The starting design was a 124-residue nanobody directed at the ribosomal protein S18 acetylase RimI from Burkholderiaceae.

Target sequence: MSTARALSLRPATPADADLIASIHSTSWQATYRGLLPDAFLDGEVTRERAAYWQVRLNAPGAERRNVVIAEIAGKPIGFACVERQPDSQWGVLLDNLHALPGHQGIGVGKLLMRAVVDWARAQGESQIYLYVLEGNTPAIGFYERQGWQFVGAEPDHMGGVDITALRYVLRLESAAGTGGR

Starting nanobody: QVQLVESVGGLVQPGDSLRLSCAASGPTSLIFIMAWFRQVPGKEREFVSHIDTLGNTYYADSVEGRFTISRDSAKRTVYLQMNTLAPEDTAAYYCAASASFEPRRFVLDYFFSWGQGTLVTVSS

Predicted complex (target, then binder):
């Protein structure tokens, strides 16, 4: 009864900047522990994510972007951000998909991924891409189980250290279904 | 809103040096990265360099070793020292500000404020 009714999605508004930033920084502080410097995770990331989401949710081009919040009984526990990238050869960018550490294993990631895929299809796109930090094994495993495929790696840096960003893609089937699904 | 103003560029000879500056005003606490981009007429803007609030720097391969980005936080100003200039460095140079440390900082949509641009010409 409660679990089937508890999970829901809603669109984000600019008023949600602080709550999204809190989920995002909490997720990074847990997920990137051991991969990024503790001084960055414990010092800068909270203020940086707050500024980032304040800017992002008020930026022009909102129609190219979809930000959704996942909730349990009205309490925000996760979010995803997906955006069209007209100049990208890789399709629509899944920029963020995060859930609070205490809410894993209840289907939040799959719910958010479904919303991302549905939105990308509605935009007429045939492919979604994302970047995931090398060493983020739980996220990589999740994406691979959802059918995402590795297509390349790029050097970058974050939090004052050099990192490797792994690019994954998900090809979207046409609505007509190939082969009579 | 954050405003960015670049210094005047210039006309220089190959091998010369030139220093650009970019002064930020407004709510600059939103700025976590200051960047330089450049654009040759008829082409897309391309990344040149950036510096974050911790002093970490990053450079495009085409300018690494010749260009140096630095900042003066007291003046809210970032600088681009361009050494050993060549004709291929001729472009309009733009300063940009971002609130993000994320790996995709080269995507233009992540920069929420831009300067007006300043022309640098390297003649033969």
């Amino acid at each position: 009864m409660s679990t089937a009714r508890a999970l829901s999605l809603r669109p984000a508004t600019p008023a949600d900047a602080d709550l999204i930033a809190s989920i995002h920084s909490t997720s990074w502080q847990a997920t990137y522990r051991g991969l990024l410097p503790d001084a960055f995770l414990d010092g800068e990331v909270t203020r940086e994510r707050a500024a980032y989401w304040q800017v992002r949710l008020n930026a022009p081009g909102a129609e190219r972007r979809n930000v959704v919040i996942a909730e349990i009984a009205g309490k925000p526990i996760g979010f995803a951000c997906v955006e069209r990238q007209p100049d990208s050869q890789w399709g629509v960018l899944l920029d963020n998909l995060h859930a609070l550490p205490g809410h894993q294993g209840i289907g939040v990631g799959k719910l958010l991924m479904r919303a991302v895929v549905d939105w990308a299809r509605a935009q007429g796109e045939s492919q979604i891409y994302l970047y995931v930090l090398e060493g983020n094994t739980p996220a990589i495993g999740f994406y691979e189980r959802q059918g995402w495929q590795f297509v390349g790696a790029e050097p970058d840096h974050m939090g004052g250290v050099d990192i490797t960003a792994l690019r994954y893609v998900l090809r979207l089937e046409s609505a007509a279904g190939t082969g009579g699904r | 809103q954050v405003q960015l103003v670049e210094s005047v560029g210039g006309l220089v000879q190959p091998g010369d040096s030139l220093r650009l500056s970019c002064a930020a005003s407004g709510p600059t606490s939103l700025i976590f990265i200051m960047a330089w981009f450049r654009q040759v007429p008829g082409k897309e803007r391309e990344f040149v360099s950036h510096i974050d609030t911790l002093g970490n720097t990053y450079y495009a391969d085409s300018v690494e070793g010749r260009f140096t980005i630095s900042r003066d936080s007291a003046k809210r100003t970032v600088y681009l020292q361009m050494n050993t200039l060549a004709p291929e460095d001729t472009a309009a140079y733009y300063c940009a500000a971002s609130a993000s440390f994320e790996p995709r900082r080269f995507v233009l949509d992540y920069f929420f404020s831009w300067g007006q641009g300043t022309l640098v010409t390297v003649s033969s």

Residues are numbered sequentially along each chain, not by an antibody scheme. Every structure, and every gain, loss or neutral effect described here, was computed rather than measured.

The nanobody's CDR1 lay against a target helix, with Leu30 and Phe32 covering the stretch from target Arg47 to Val55. CDR2 touched target Glu44, His157 and Gly160. CDR3 supplied most of the contacts, including salt bridges to target Arg49, Arg64, Asp95 and Asp156. Each step tested a nanobody mutation against the baseline, the best design up to that point.

## Step 1: Val107 to Ser

Changing Val107 to Ser in CDR3 was predicted to be neutral. Valine had only grazed target Gln85, and serine made no lasting contact, so there was apparently little to lose. The baseline was unchanged.

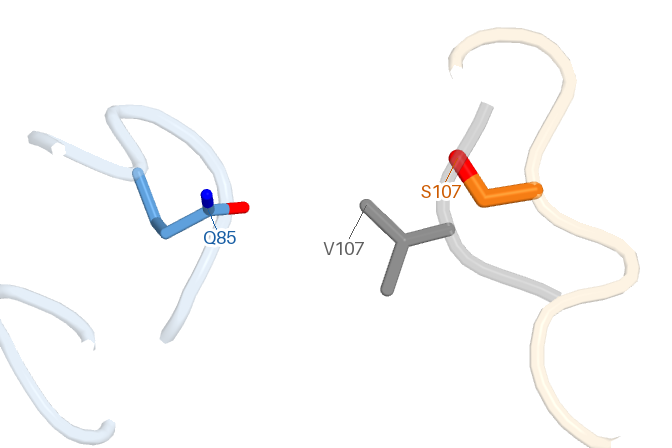
Val107 to Ser near target Gln85, with the old side chain gray, the new one orange and target residues blue. The close-ups each come from a single predicted structure, whose polar contacts are dashed; only those that persist from model to model count as bonds in the text.

## Step 2: Leu30 to Phe

Leu30 to Phe in CDR1 was predicted to weaken binding and was dropped. Leucine had packed against target Ala51 and Val55, whereas the mutant could not be placed reliably. The ring may be too bulky for this helix face.

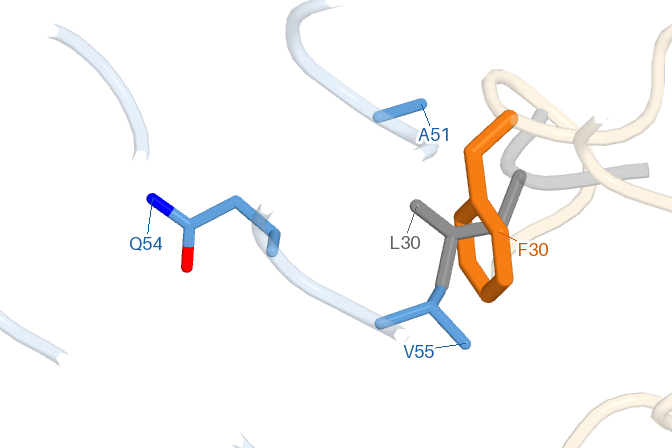
Leu30 to Phe, with target Ala51, Gln54 and Val55.

## Step 3: Phe101 to Tyr

In CDR3, Phe101 to Tyr was predicted to be harmless. Tyrosine kept the packing on target Phe40 and Glu48 and the backbone hydrogen bond to Glu48. It hydrogen-bonded to target Glu44 instead of packing on it, with no evident net gain, and phenylalanine stayed.

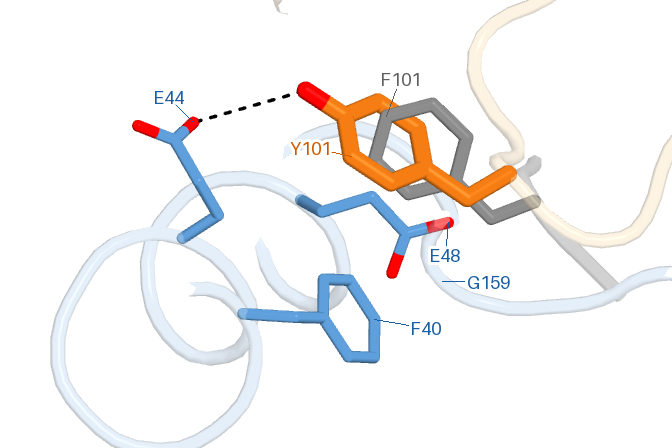
Phe101 to Tyr, with target Phe40, Glu44, Glu48 and Gly159.

## Step 4: Phe32 to Trp

Phe32 to Trp in CDR1 ranked lower and was discarded. Phenylalanine had rested on target Arg47, Glu48 and Ala51, where a flat ring can cover the nonpolar stems of charged side chains. The tryptophan variant's placement was uncertain, so a poor fit of the larger ring is only an inference.

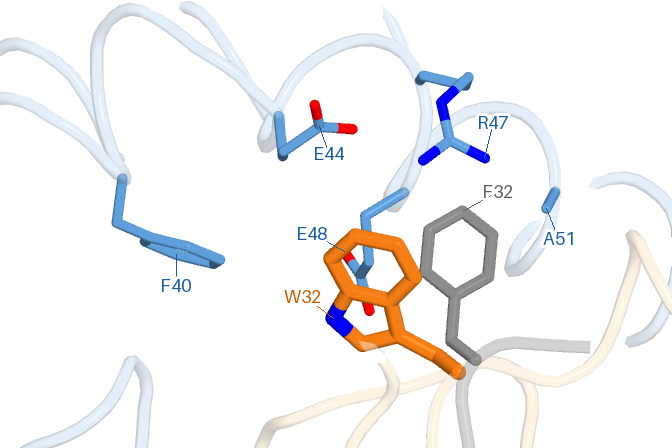
Phe32 to Trp, with target Phe40, Glu44, Arg47, Glu48 and Ala51.

## Step 5: Phe32 to Leu

Phe32 to Leu was predicted to be strongly deleterious. Again, no dependable binding geometry emerged. Hydrophobicity alone seemed unable to replace the ring's fit against the target helix, and Phe32 was retained.

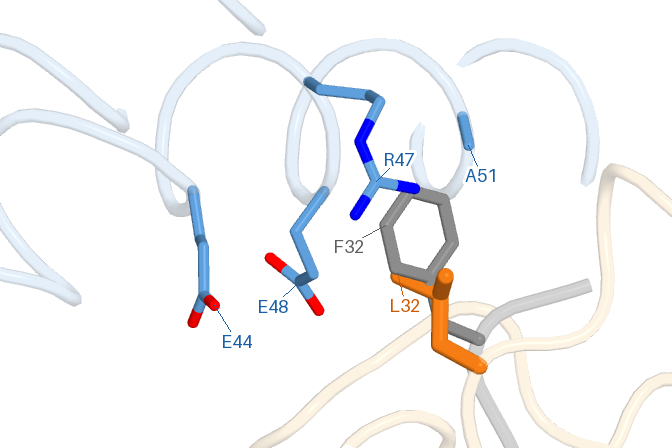
Phe32 to Leu, with target Glu44, Arg47, Glu48 and Ala51.

## Step 6: Pro103 to Met

Pro103 to Met in CDR3 was predicted to strengthen binding and became the baseline. Proline had packed on target Asp156 and Ile163; methionine instead formed a backbone-to-backbone hydrogen bond with target His157. Nanobody Ser100 gained a hydrogen bond to target Glu48, while Arg104 lost its packing on target Tyr131. Removing proline frees a backbone NH and relaxes the loop, which may have helped it meet the target strand.

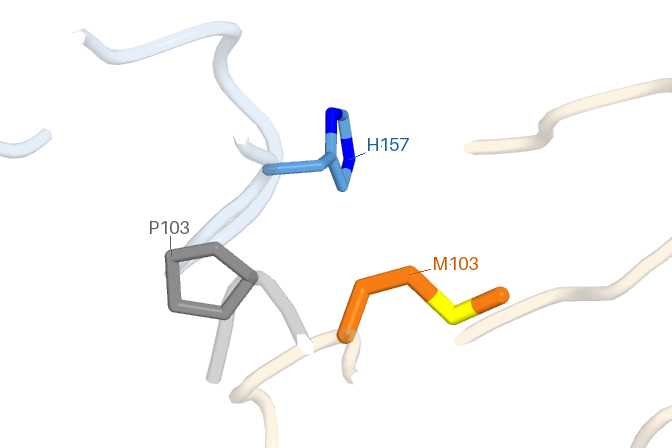
Pro103 to Met near target His157, with the old binder laid onto the new pose.

## Step 7: Leu54 to Gln

In CDR2, Leu54 to Gln was predicted to be harmful and was rejected. Leucine had packed on target Glu44, which glutamine only brushed. Nanobody Val107 picked up target Leu93, without offsetting the decline. A long polar side chain with no hydrogen-bond partner may be a liability here.

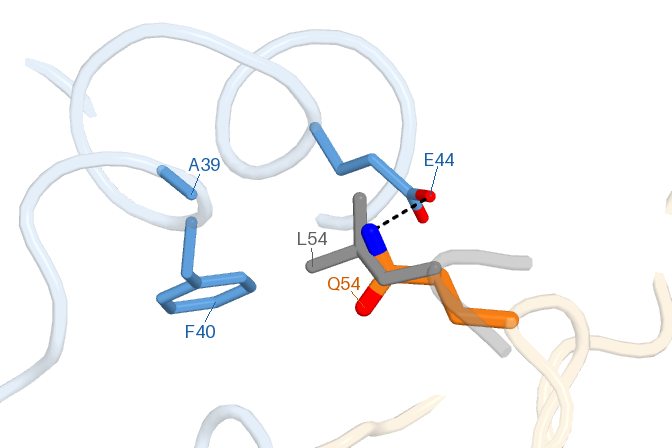
Leu54 to Gln, with target Ala39, Phe40 and Glu44.

## Step 8: Leu30 to Val

Leu30 to Val ranked lower, so leucine remained. Both residues packed on target Ala51 and Val55, and the contacts therefore did not explain the difference. The shorter valine may cover this patch less fully.

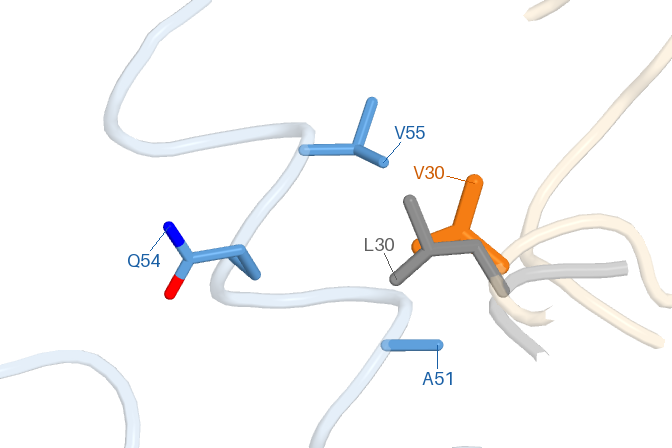
Leu30 to Val, with target Ala51, Gln54 and Val55.

## Step 9: Phe101 to Leu

Phe101 to Leu was predicted to be neutral and was not adopted. Leucine gave up target Glu44 and Gly159 but preserved the packing on Phe40 and Glu48 and the backbone hydrogen bond. Nanobody Arg104 regained target Tyr131. An aromatic ring thus appeared dispensable here.

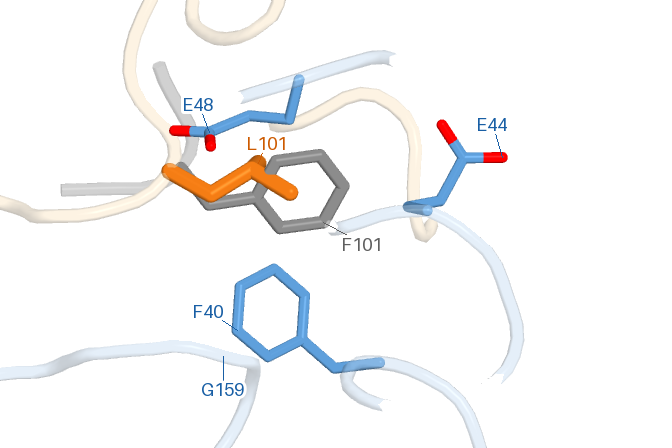
Phe101 to Leu, with target Phe40, Glu44, Glu48 and Gly159.

## Step 10: Glu102 to Trp

Glu102 to Trp in CDR3 was predicted to be beneficial and entered the baseline. By this stage glutamate no longer had its initial salt bridge to target Arg49 and simply packed on target Trp28 and Met158. Tryptophan kept both and reached Ile163, suggesting that this nonpolar pocket suited a large ring better than a charge. Nanobody Phe101 also gained packing on target Met158, Asn56 hydrogen-bonded to the backbone of target Gly159, and the Arg104 backbone bonded to target Asp156.

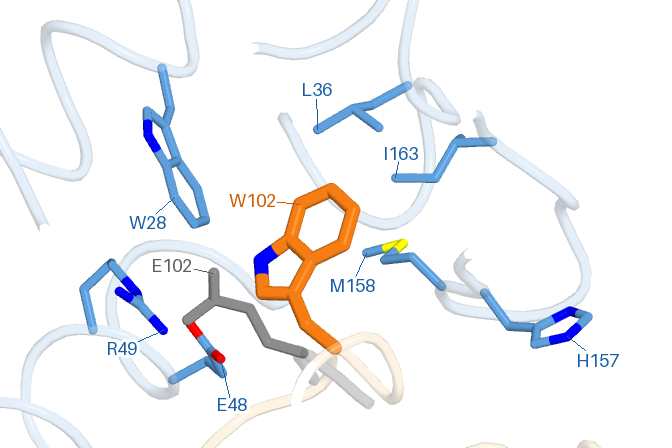
Glu102 to Trp, with target residues including Trp28, Leu36, Met158 and Ile163.

## Step 11: Phe32 to His

Phe32 to His was predicted to weaken binding sharply and was discarded. Histidine held target Glu48 but lost Arg47 and Ala51. Nanobody Leu30 and Ala99 also left target Ala51, and Asn56 lost its hydrogen bond. New CDR3 contacts with target Leu93, Asp95 and Pro155 did not compensate. The smaller, more polar ring probably seated CDR1 poorly on the helix.

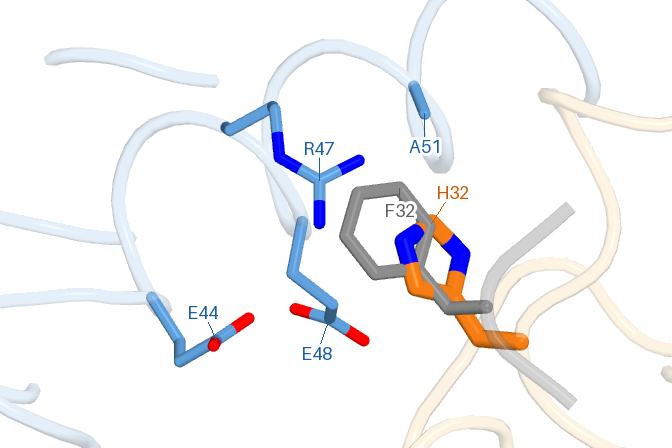
Phe32 to His, with target Glu44, Arg47, Glu48 and Ala51.

## Step 12: Val107 to Ile

Val107 to Ile was predicted to be helpful and joined the baseline. Valine had no persistent target contact, whereas isoleucine, one carbon larger, packed on Leu93 in a target strand. Nanobody Asp109 also no longer sat near the like-charged target Glu83. Both added hydrophobic contact and reduced repulsion may have contributed.

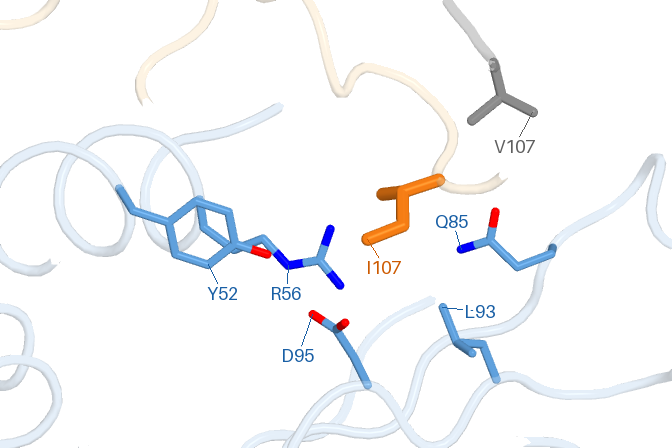
Val107 to Ile near target Gln85, Leu93 and Asp95, with the old binder laid onto the new pose.

## Step 13: Phe32 to Leu

On the updated baseline, Phe32 to Leu ranked far lower and was rejected again. Leucine packed only on target Glu48, giving up Arg47 and Ala51, and nanobody Asp109 was back near target Glu83. The CDR3 mutations had evidently not relieved the need for phenylalanine.

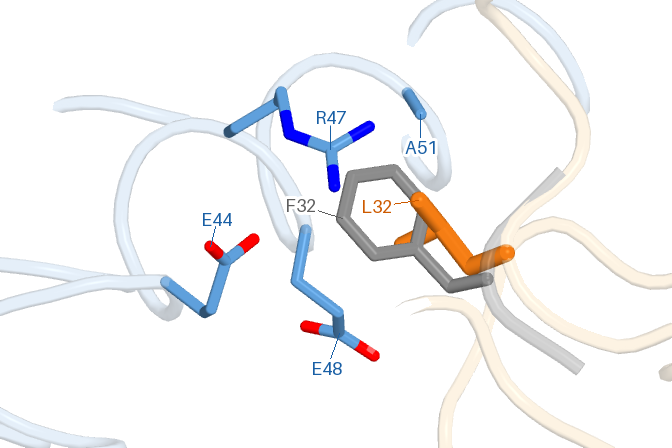
Phe32 to Leu, with target Glu44, Arg47, Glu48 and Ala51.

## Step 14: Leu54 to Val

Leu54 to Val was predicted to be harmless, and the baseline stood. Packing on target Glu44 disappeared, while the backbone of nanobody Ser29 gained a hydrogen bond to target Arg47. Lost Glu44 contact alone therefore seemed unlikely to explain the earlier glutamine result.

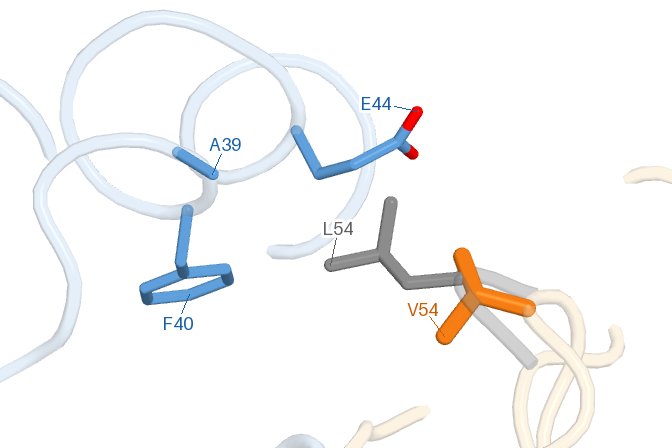
Leu54 to Val, with target Ala39, Phe40 and Glu44.

## Step 15: Trp102 to Leu

Trp102 to Leu was predicted to be deleterious, so tryptophan stayed. It had spanned target Trp28, Leu36, Met158 and Ile163, of which leucine kept only Met158. Nanobody Asp109 again approached target Glu83. The pocket apparently rewarded size as well as hydrophobicity.

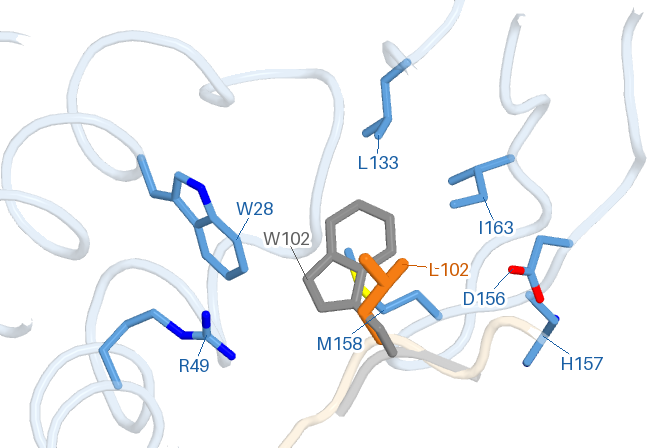
Trp102 to Leu, with target residues including Trp28, Met158 and Ile163.

## Step 16: Met103 to Tyr

Met103 to Tyr ranked lower and was not kept. The backbone bond to target His157 vanished, and tyrosine merely skimmed target Asp156 and His157. Nanobody Asn56 lost its bond to target Gly159 and Phe101 its packing on target Met158, although Ser29 bonded to target Arg47. Replacing proline was thus not sufficient in itself; a bulky ring may displace the loop where flexible methionine does not.

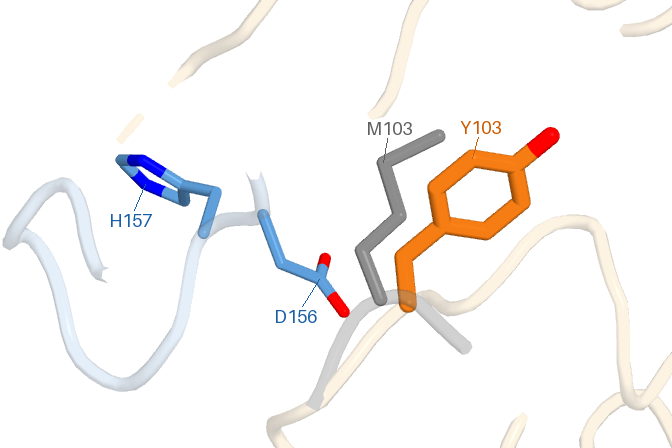
Met103 to Tyr, with target Asp156 and His157.

## The final design

The best design combined Glu102 to Trp, Pro103 to Met and Val107 to Ile. It ranked far higher than the start, with a moderately confident predicted interface.

Final nanobody: QVQLVESVGGLVQPGDSLRLSCAASGPTSLIFIMAWFRQVPGKEREFVSHIDTLGNTYYADSVEGRFTISRDSAKRTVYLQMNTLAPEDTAAYYCAASASFWMRRFILDYFFSWGQGTLVTVSS

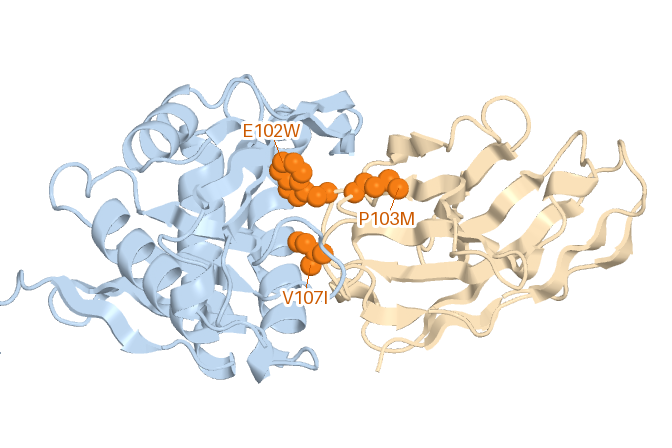
The final complex, with the target pale blue, the binder pale orange and side chains that differ from the start as orange spheres.

## What the target wants

On the target helix around Ala51, the predictions favored Phe at nanobody position 32 and Leu at 30; both larger and smaller replacements ranked lower, most severely Leu or His at 32. In CDR3 they favored a large aromatic at 102 to fill the pocket by target Trp28 and Met158, flexible Met at 103 with its backbone paired to target His157, and Ile at 107 to reach target Leu93. Position 101 accepted Phe, Tyr or Leu, and 54 accepted Leu or Val.

Salt bridges from nanobody Arg104 to target Asp95 and from Asp109 to target Arg64 were present in both the starting and final models, but were not tested by mutation. Beyond preserving CDR1, the predictions argued against Gln at 54, Glu or Leu at 102, and Pro or Tyr at 103.